The target is a MolR family transcriptional regulator from Massilia.

Target sequence: MKQYFFDYEEGMNRENCHPRFATLASEDFYYDGCDDFTPFGSDTGHDTLTALQDWYQHGGRDREIGSFVLGLFKEWDCPVPKDIWRAQADVIEAWLALEPLNERFLMDEWRVRVAAAFGQLRISGDIEARMLDDALLAMRFQLWFNERARTVYPAWEYADAEKARLLAMQAVLEQVRAGVGKR

Starting minibinder sequence: SEEMRRQQRIGLDLLDRAEIAAREYLERVRDEKKRMRTKIIIYIVKALARQVARGNQDPEEIANIREAAELLEAGDSLPAEVLEPLTLALGPPK

Structure prediction before any mutation:
Amino acid sequence: MKQYFFDYEEGMNRENCHPRFATLASEDFYYDGCDDFTPFGSDTGHDTLTALQDWYQHGGRDREIGSFVLGLFKEWDCPVPKDIWRAQADVIEAWLALEPLNERFLMDEWRVRVAAAFGQLRISGDIEARMLDDALLAMRFQLWFNERARTVYPAWEYADAEKARLLAMQAVLEQVRAGVGKR
Amino acid sequence: SEEMRRQQRIGLDLLDRAEIAAREYLERVRDEKKRMRTKIIIYIVKALARQVARGNQDPEEIANIREAAELLEAGDSLPAEVLEPLTLALGPPK
């Protein structure tokens, strides 16, 4: 199948993505490079998409995207221990308590997986089954973390905006799993 | 611009120095808390280097990285050879 890559000078837009992405991820925020709550708007999400595009251009194959994700964390020297991103809540809380910055790095684990799934949809028009499952799981953890943050940071004013983005993105991934927009 | 590219190269050189120093420190430090913090610095430095290489840094993210570095400095001091190049690459606080 044809692969869709953004041009560095053009940047990301509605015209340089796979038609299935444009149809399913139709809301304007998917194309806003400044919205941290979108798959590609945070620095982590944008870096993931950029690396994923380069990976495809150097012979990466759809079924190997799990290895791409693990390789990216290794290349970045991500300090999050193996499997913490999907651990039980009590294990996550114990790990978060070790350093204040750990919640930031844990969010990166979830953001990378979500960005890789949406990036694969953007480039190739489908998502490898295990990557899709991991992205949906990462989104369930982000929704859990959103609720946690309302208690931990009660003055945080963007909790509802984040949740709305997560629910919209979750709906897109569920449509991909259901085969919506497949040729 | 030419001046922007020069500042970019200077910043990337400083971040490369910080990473090298952090990896060398990690080879000799045994304290688990300091080891964790050094790994955190390596991750932060590499994330900042990617942003500097793009030339389109988000001011909010720079502020977040500066706050992260200040928290690490205040908690358990890391060697100056690790922190000084990172501090220089971040620039003066606003």
């Amino acid at each position: 199948m044809k692969q869709y890559f953004f041009d560095y000078e053009e940047g990301m837009n509605r015209e340089n993505c796979h038609p299935r992405f444009a149809t399913l991820a139709s809301e304007d925020f998917y194309y806003d490079g400044c919205d941290d709550f979108t798959p590609f708007g945070s620095d982590t999400g944008h870096d993931t998409l950029t690396a994923l595009q380069d990976w495809y251009q150097h012979g990466g194959r759809d079924r190997e995207i799990g290895s791409f994700v693990l390789g990216l964390f290794k290349e970045w020297d991500c300090p999050v221990p193996k499997d913490i991103w999907r651990a039980q809540a009590d294990v996550i809380e114990a790990w978060l308590a070790l350093e204040p910055l750990n919640e930031r790095f844990l969010m990166d684990e979830w953001r990378v997986r979500v960005a890789a799934a949406f990036g694969q949809l953007r480039i190739s028009g489908d998502i490898e089954a295990r990557m899709l499952d991991d992205a949906l799981l990462a989104m369930r953890f982000q929704l859990w973390f959103n609720e946690r943050a309302r208690t931990v940071y009660p003055a945080w004013e963007y909790a509802d905006a984040e949740k709305a983005r997560l629910l919209a993105m979750q709906a897109v991934l569920e449509q991909v799993r259901a085969g919506v927009g497949k040729r | 611009s030419e001046e922007m590219r020069r500042q970019q190269r200077i910043g990337l050189d400083l971040l490369d120095r910080a990473e090298i120093a952090a990896r060398e420190y990690l080879e000799r430090v045994r304290d688990e808390k300091k080891r964790m913090r050094t790994k955190i610095i390596i991750y932060i430095v590499k994330a900042l280097a990617r942003q500097v290489a793009r030339g389109n840094q988000d001011p909010e993210e720079i502020a977040n990285i500066r706050e992260a570095a200040e928290l690490l400095e205040a908690g358990d001091s890391l060697p100056a050879e690790v922190l000084e190049p990172l501090t220089l690459a971040l620039g003066p606080p606003k």

All structures and changes in binding described here are computed predictions, not laboratory measurements.

## Candidate 1

The binder mutations p.Lys33Tyr+p.Lys46Arg+p.Arg50Trp are predicted to destabilize the complex greatly relative to the starting design. All lie in helix 2, where Lys46 and Arg50 form salt bridges with target Asp77 and Asp47, respectively, and Lys33 only grazes target Glu99. Tryptophan cannot supply the charge of Arg50, a plausible cost, but the variant has no reliable binding mode to inspect.

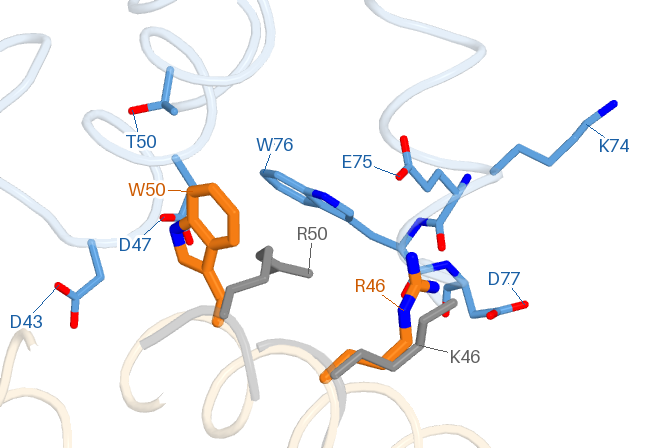
p.Lys46Arg+p.Arg50Trp overlaid on the earlier pose near target Asp47, Trp76 and Asp77, with old side chains gray, new ones orange and target residues blue. Each close-up shows one of several predicted models, with close polar atoms joined by dashes; the description keeps to bonds found in a majority of the models.

## Candidate 2

For p.Arg50Glu+p.Ala68Gly, the prediction is a large loss, with no dependable placement of the binder. Glutamate would put a negative charge beside target Asp47. Glycine removes the helix 3 methyl group that rests on target Leu101 and may also loosen that helix.

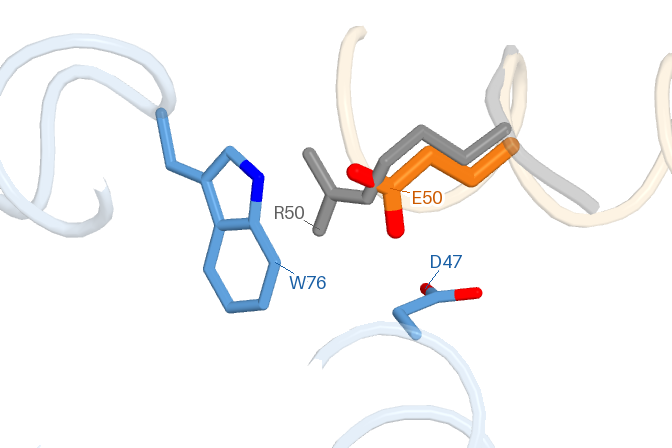
p.Arg50Glu on the earlier pose, beside target Asp47 and Trp76.

## Candidate 3

The combination p.Arg37Lys+p.Tyr43Arg+p.Glu61Arg is computed to be highly unfavorable, and its orientation is uncertain. Binder Tyr43 ordinarily lies against target Trp76, Cys78, Pro79 and Phe105, a largely nonpolar patch likely to suit a ring better than a charge. The other mutations alter salt bridges from binder Arg37 to target Glu99 and from binder Glu61 to target Arg104.

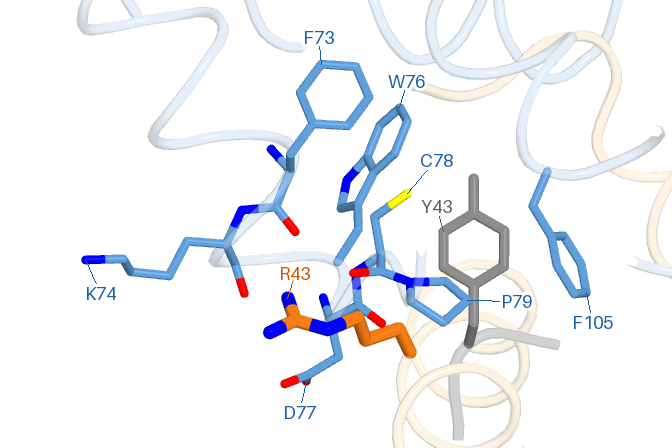
p.Tyr43Arg on the earlier pose, near target Trp76, Pro79 and Phe105.

## Candidate 4

Introducing p.Arg23Lys+p.Met36Lys is predicted to be deleterious. In helix 1, Lys23 preserves the salt bridge to target Asp77. In helix 2, however, Met36 covers target Leu98 and Glu99, whereas Lys36 only brushes Leu98. This reduced packing may contribute, as may the loss of the bridge between binder Glu61 and target Arg104.

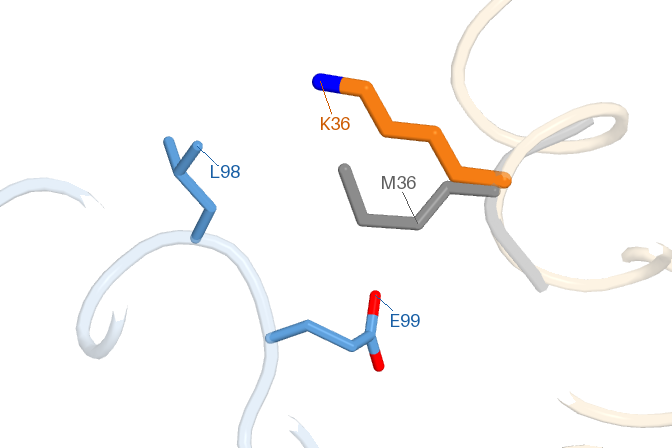
p.Met36Lys with target Leu98 and Glu99.

## Candidate 5

A large predicted loss follows p.Arg37Asn+p.Ile44Leu+p.Lys46Asn, and no trustworthy arrangement emerges. The short, neutral asparagines cannot reproduce the salt bridges to target Glu99 and Asp77, while leucine reshapes the side chain touching target Phe105. Lost charge pairing is a reasonable but untested explanation.

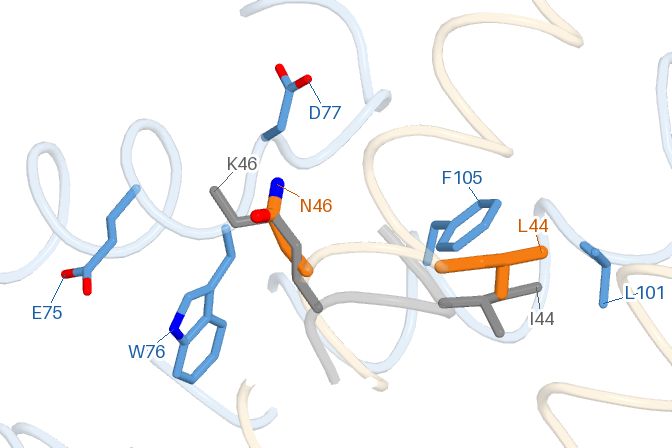
p.Lys46Asn+p.Ile44Leu with target Glu75, Asp77 and Phe105.

## Candidate 6

The pair p.Arg50Lys+p.Leu72Met is predicted to destabilize the complex severely, leaving the pose unresolved. Lysine keeps the charge facing target Asp47 but lacks arginine's flat guanidinium group, which may fit better against target Trp76. Methionine simultaneously changes a helix 3 contact with target Leu101, so either conservative mutation could be responsible.

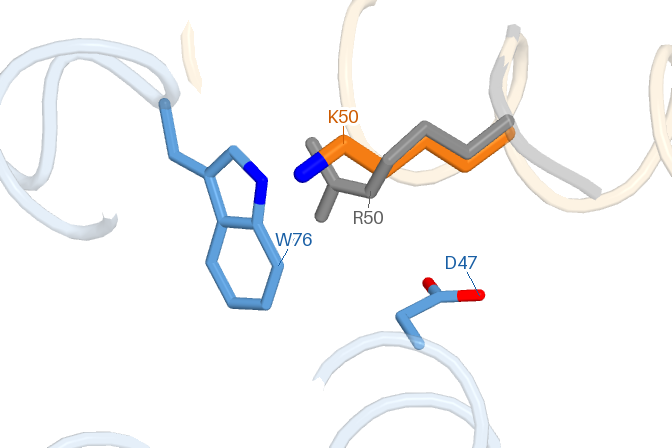
p.Arg50Lys on the earlier pose, beside target Asp47 and Trp76.

## Candidate 7

The pair p.Met36Gln+p.Pro93Phe is predicted to stabilize the complex greatly and becomes the running best. Gln36 retains methionine's packing on target Leu98 and Glu99, and its amide adds hydrogen bonds to target Asn102 and the Pro79 backbone. Binder Ile40 also gains contact with target Pro79, although binder Arg50 lets go of target Asp47. Position 93, in the C-terminal tail, has no persistent contact before or after. Glutamine offers the more visible explanation, but neither mutation is tested alone.

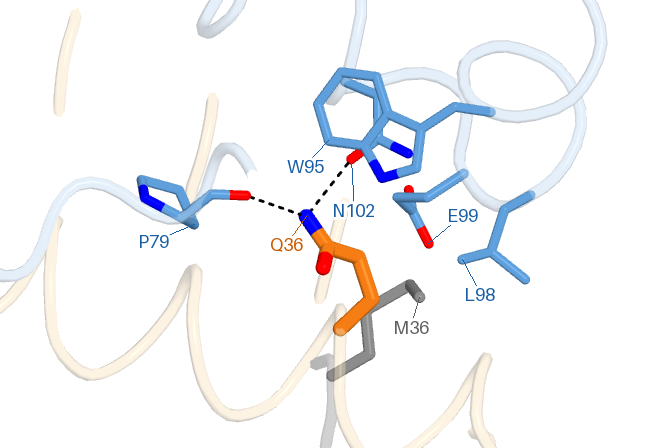
p.Met36Gln among target Pro79, Leu98, Glu99 and Asn102.

## Candidate 8

Against the new running best, p.Glu60Asp+p.Lys94Arg is computed to be unfavorable. Both mutations conserve charge, and neither position, in helix 3 or the tail, steadily touches the target in either design. The contacts do not explain this result.

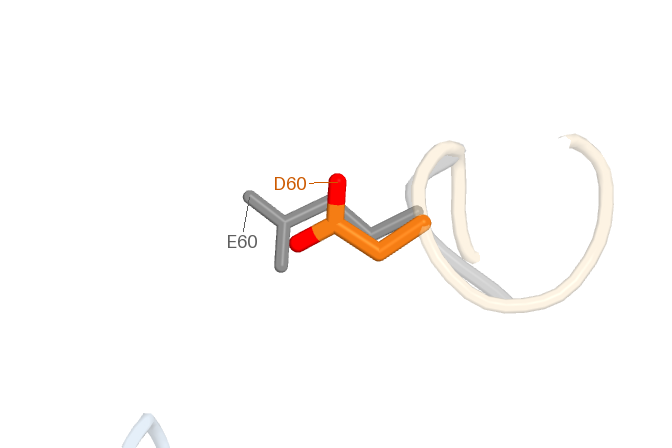
p.Glu60Asp, with no target residue close enough to draw.

## Candidate 9

With p.Arg37Trp+p.Glu61Gly comes a large predicted loss. Trp37 trades the salt bridge to target Glu99 for a hydrogen bond and leans on target Leu101, while Gly61 gives up contact with target Asp43. The binder shifts, and its Gln36 loses the hydrogen bond to target Pro79 and packing on Leu98 and Glu99. The new contacts apparently do not compensate.

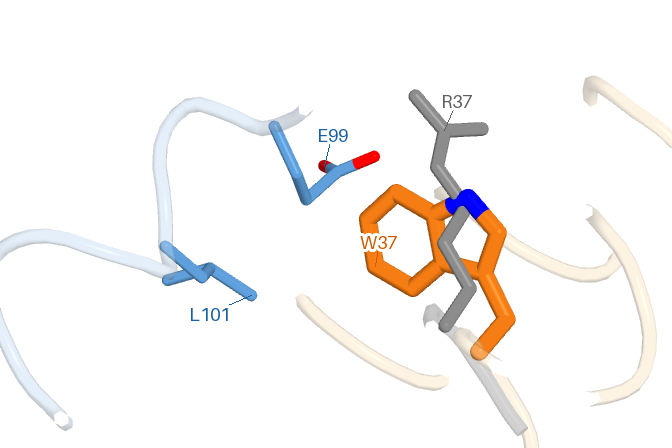
p.Arg37Trp beside target Glu99 and Leu101.

## Candidate 10

The set p.Ile40Tyr+p.Tyr43Lys+p.Glu61Thr is predicted to be strongly deleterious and yields no credible pose. Binder Ile40 fits among target Pro79, Leu101 and Phe105, where tyrosine may be too bulky. Lys43 replaces the neighboring aromatic ring with a charge. Thr61 removes an acid near target Asp43 and Asp47, but any relief of repulsion is evidently insufficient.

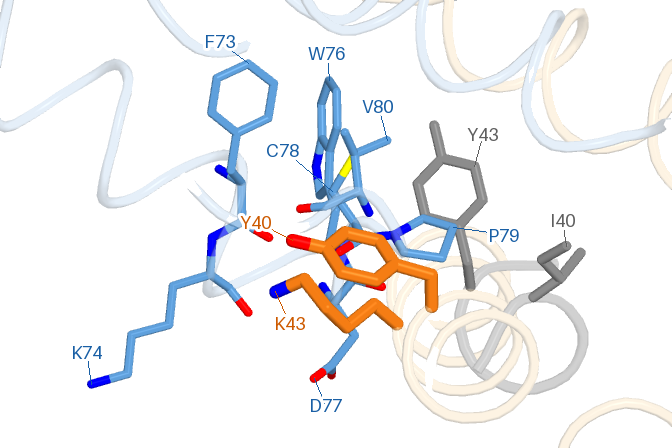
p.Ile40Tyr+p.Tyr43Lys on the earlier pose, near target Trp76, Cys78 and Pro79.

## Candidate 11

Combining p.Glu32Ile+p.Ile40Tyr+p.Arg50Leu is computed to be very unfavorable, again without a well-defined complex. The larger ring at position 40 recurs, now with changes to binder Glu32, which touches target Leu98, and binder Arg50, which rests on target Trp76. Added hydrophobicity seems no substitute for fit.

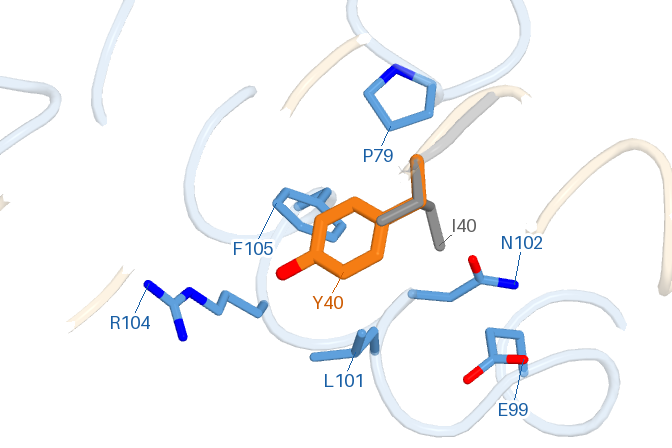
p.Ile40Tyr on the earlier pose, near target Pro79, Leu101 and Phe105.

## Candidate 12

The mutations p.Glu32Gln+p.Tyr43Phe are predicted to destabilize the complex markedly. The binder moves: Phe43 meets target Leu101 and Arg104 instead of the Trp76 patch, and Gln32 leaves target Leu98 to skim Asp47, Glu75 and Trp76. Tyrosine's hydroxyl may help set the orientation, though the lost charge at position 32 could also matter.

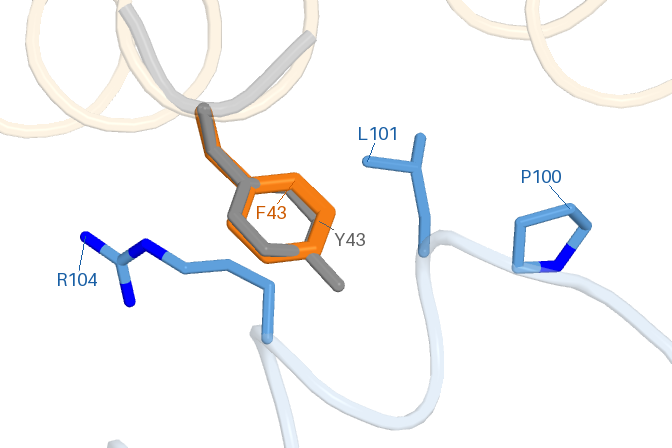
p.Tyr43Phe near target Leu101 and Arg104, with the old binder overlaid on the new pose.

## Candidate 13

For p.Lys39Val+p.Glu61Leu+p.Leu71Phe, the predicted loss is large. Binder Lys39 and Leu71 previously sit at the margins, near target Asp77 and Leu101, respectively. In an altogether different pose, Val39 touches target Pro81, Phe71 lies on target Glu93, Ala94 and Ala97, and position 61 leaves target Asp43. These nonpolar contacts come with a displaced interface rather than an extended one.

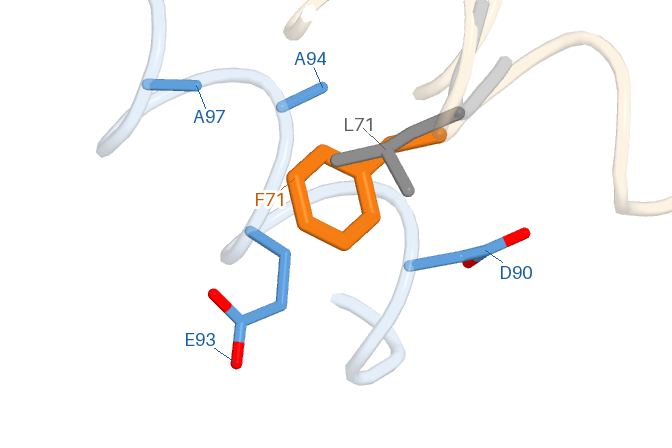
p.Leu71Phe near target Glu93, Ala94 and Ala97, with the old binder overlaid on the new pose.

## Candidate 14

The combination p.Arg23Lys+p.Ile40Lys+p.Glu61Val is predicted to be highly deleterious. Lys23 still pairs with target Asp77, and Val61 still touches target Asp43. Lys40 gains a salt bridge to target Glu99 and a hydrogen bond to Asn102, but loses Leu101. As the pose shifts, binder Gln36 forfeits its contacts with target Pro79, Leu98 and Glu99, suggesting that new polar bonds can come at a neighbor's expense.

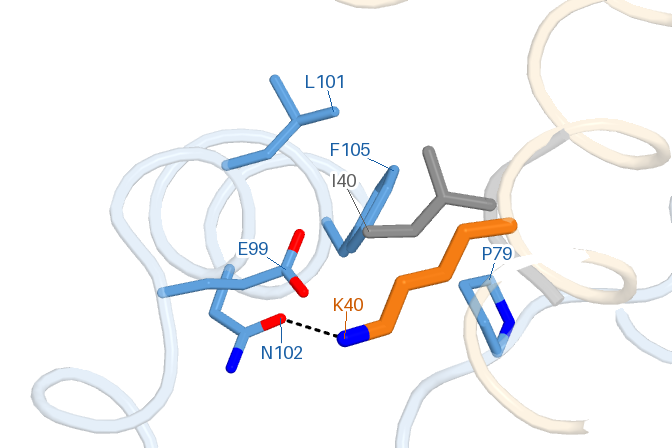
p.Ile40Lys among target Pro79, Glu99, Asn102 and Phe105.

## Candidate 15

The set p.Gln51Arg+p.Pro85Tyr+p.Lys94Arg is predicted to be beneficial and becomes the running best. None of these positions previously holds a steady contact. Now Arg51 in helix 2 bridges to target Asp43, and Arg94 lies against target Ala149, Tyr153 and Trp156 while pairing with Glu162. Such a site suits arginine, which can engage both aromatic rings and carboxylates. Tyr85 in helix 4 makes no lasting contact.

In the shifted pose, binder Asp58 and Glu61 move away from target Asp43, probably easing repulsion. Because p.Lys94Arg makes no steady contact in candidate 8, its role appears to depend on the accompanying mutations.

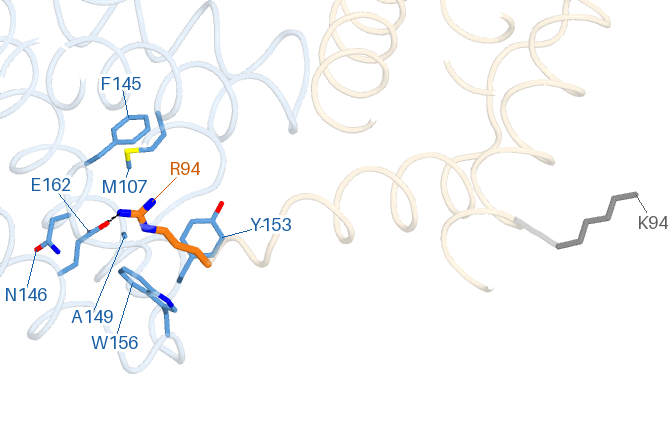
p.Lys94Arg near target Tyr153, Trp156 and Glu162, with the old binder overlaid on the new pose.

## Candidate 16

Applied to this running best, p.Arg37Tyr+p.Lys39Ser+p.Arg50Ala is computed to be strongly unfavorable. The salt bridges to target Glu99 and Asp47 disappear, and the binder settles elsewhere. Tyr37 hydrogen-bonds to the backbone of target Arg86 and touches Ala87 and Gln88, while Ser39 and Ala50 find no steady partner. The two arginines may help hold the original orientation.

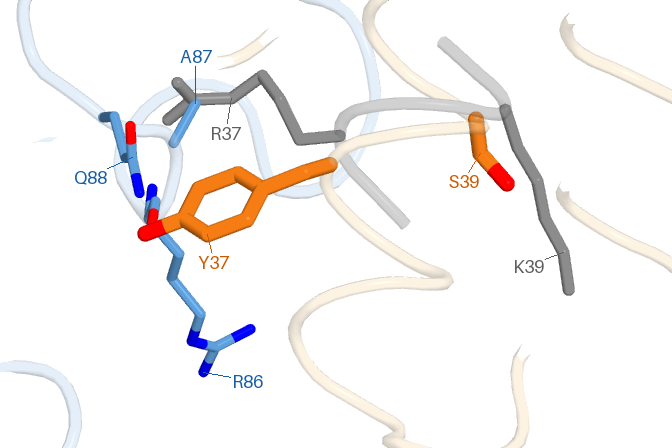
p.Arg37Tyr+p.Lys39Ser near target Arg86, Ala87 and Gln88, with the old binder overlaid on the new pose.

## Candidate 17

The mutations p.Arg54His+p.Leu83Tyr+p.Arg94Lys bring a large predicted loss. His54 gives up salt bridges to target Asp43 and Asp47, making a backbone hydrogen bond to target Tyr8 instead. Tyr83 loses leucine's contact with target Leu101. Lys94 leaves the aromatic site, and binder Gly91 and Phe93 detach from target Arg104 as the pose shifts. Each loss could contribute.

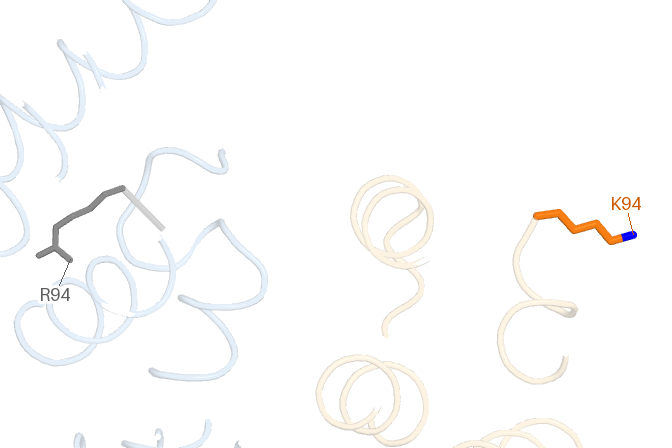
p.Arg94Lys with the old binder overlaid on the new pose and no target residue close enough to draw.

## What the predictions favor

The best design overall is candidate 15, which carries p.Met36Gln+p.Gln51Arg+p.Pro85Tyr+p.Pro93Phe+p.Lys94Arg. Its interface is confidently modelled and represents a large predicted gain over the start.

Final sequence: SEEMRRQQRIGLDLLDRAEIAAREYLERVRDEKKRQRTKIIIYIVKALARRVARGNQDPEEIANIREAAELLEAGDSLPAEVLEYLTLALGPFR

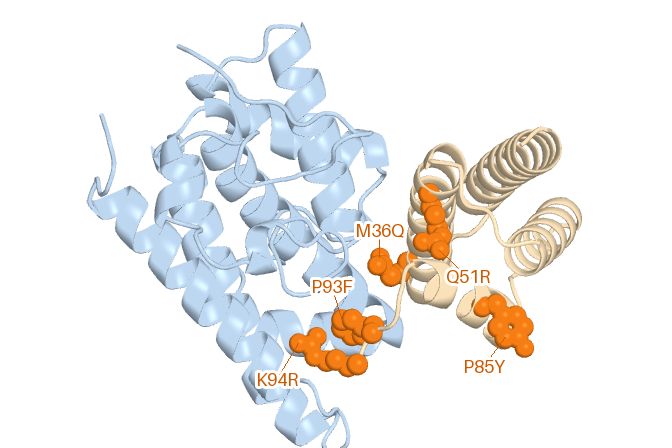
The final complex, with the target pale blue, the binder pale orange and side chains that differ from the start as orange spheres.

The predictions favor a closely fitted core on helix 2. Binder Ile40, Tyr43 and Ile44 together cover target Trp76, Pro79, Leu101 and Phe105, with Tyr43 also hydrogen-bonding to target Asp108. Beside them, a neutral amide at binder position 36 reaches target Asn102 and the Pro79 backbone.

Around this core, the target's acids call for long, basic side chains: binder Arg23 and Lys46 for target Asp77, Arg37 for Glu99, and Arg50, Arg51 and Arg54 for the Asp43 and Asp47 pair. The binder's tail extends the interface, placing Phe93 on target Glu103, Arg104 and Met107, and Arg94 by target Tyr153, Trp156 and Glu162.

Since mutations always come in groups, these preferences remain inferences. The predictions argue against bulk or charge at binder position 40, against replacing Tyr43, Arg37 or Arg50 even conservatively, and against new contacts that pull Gln36 from its partners.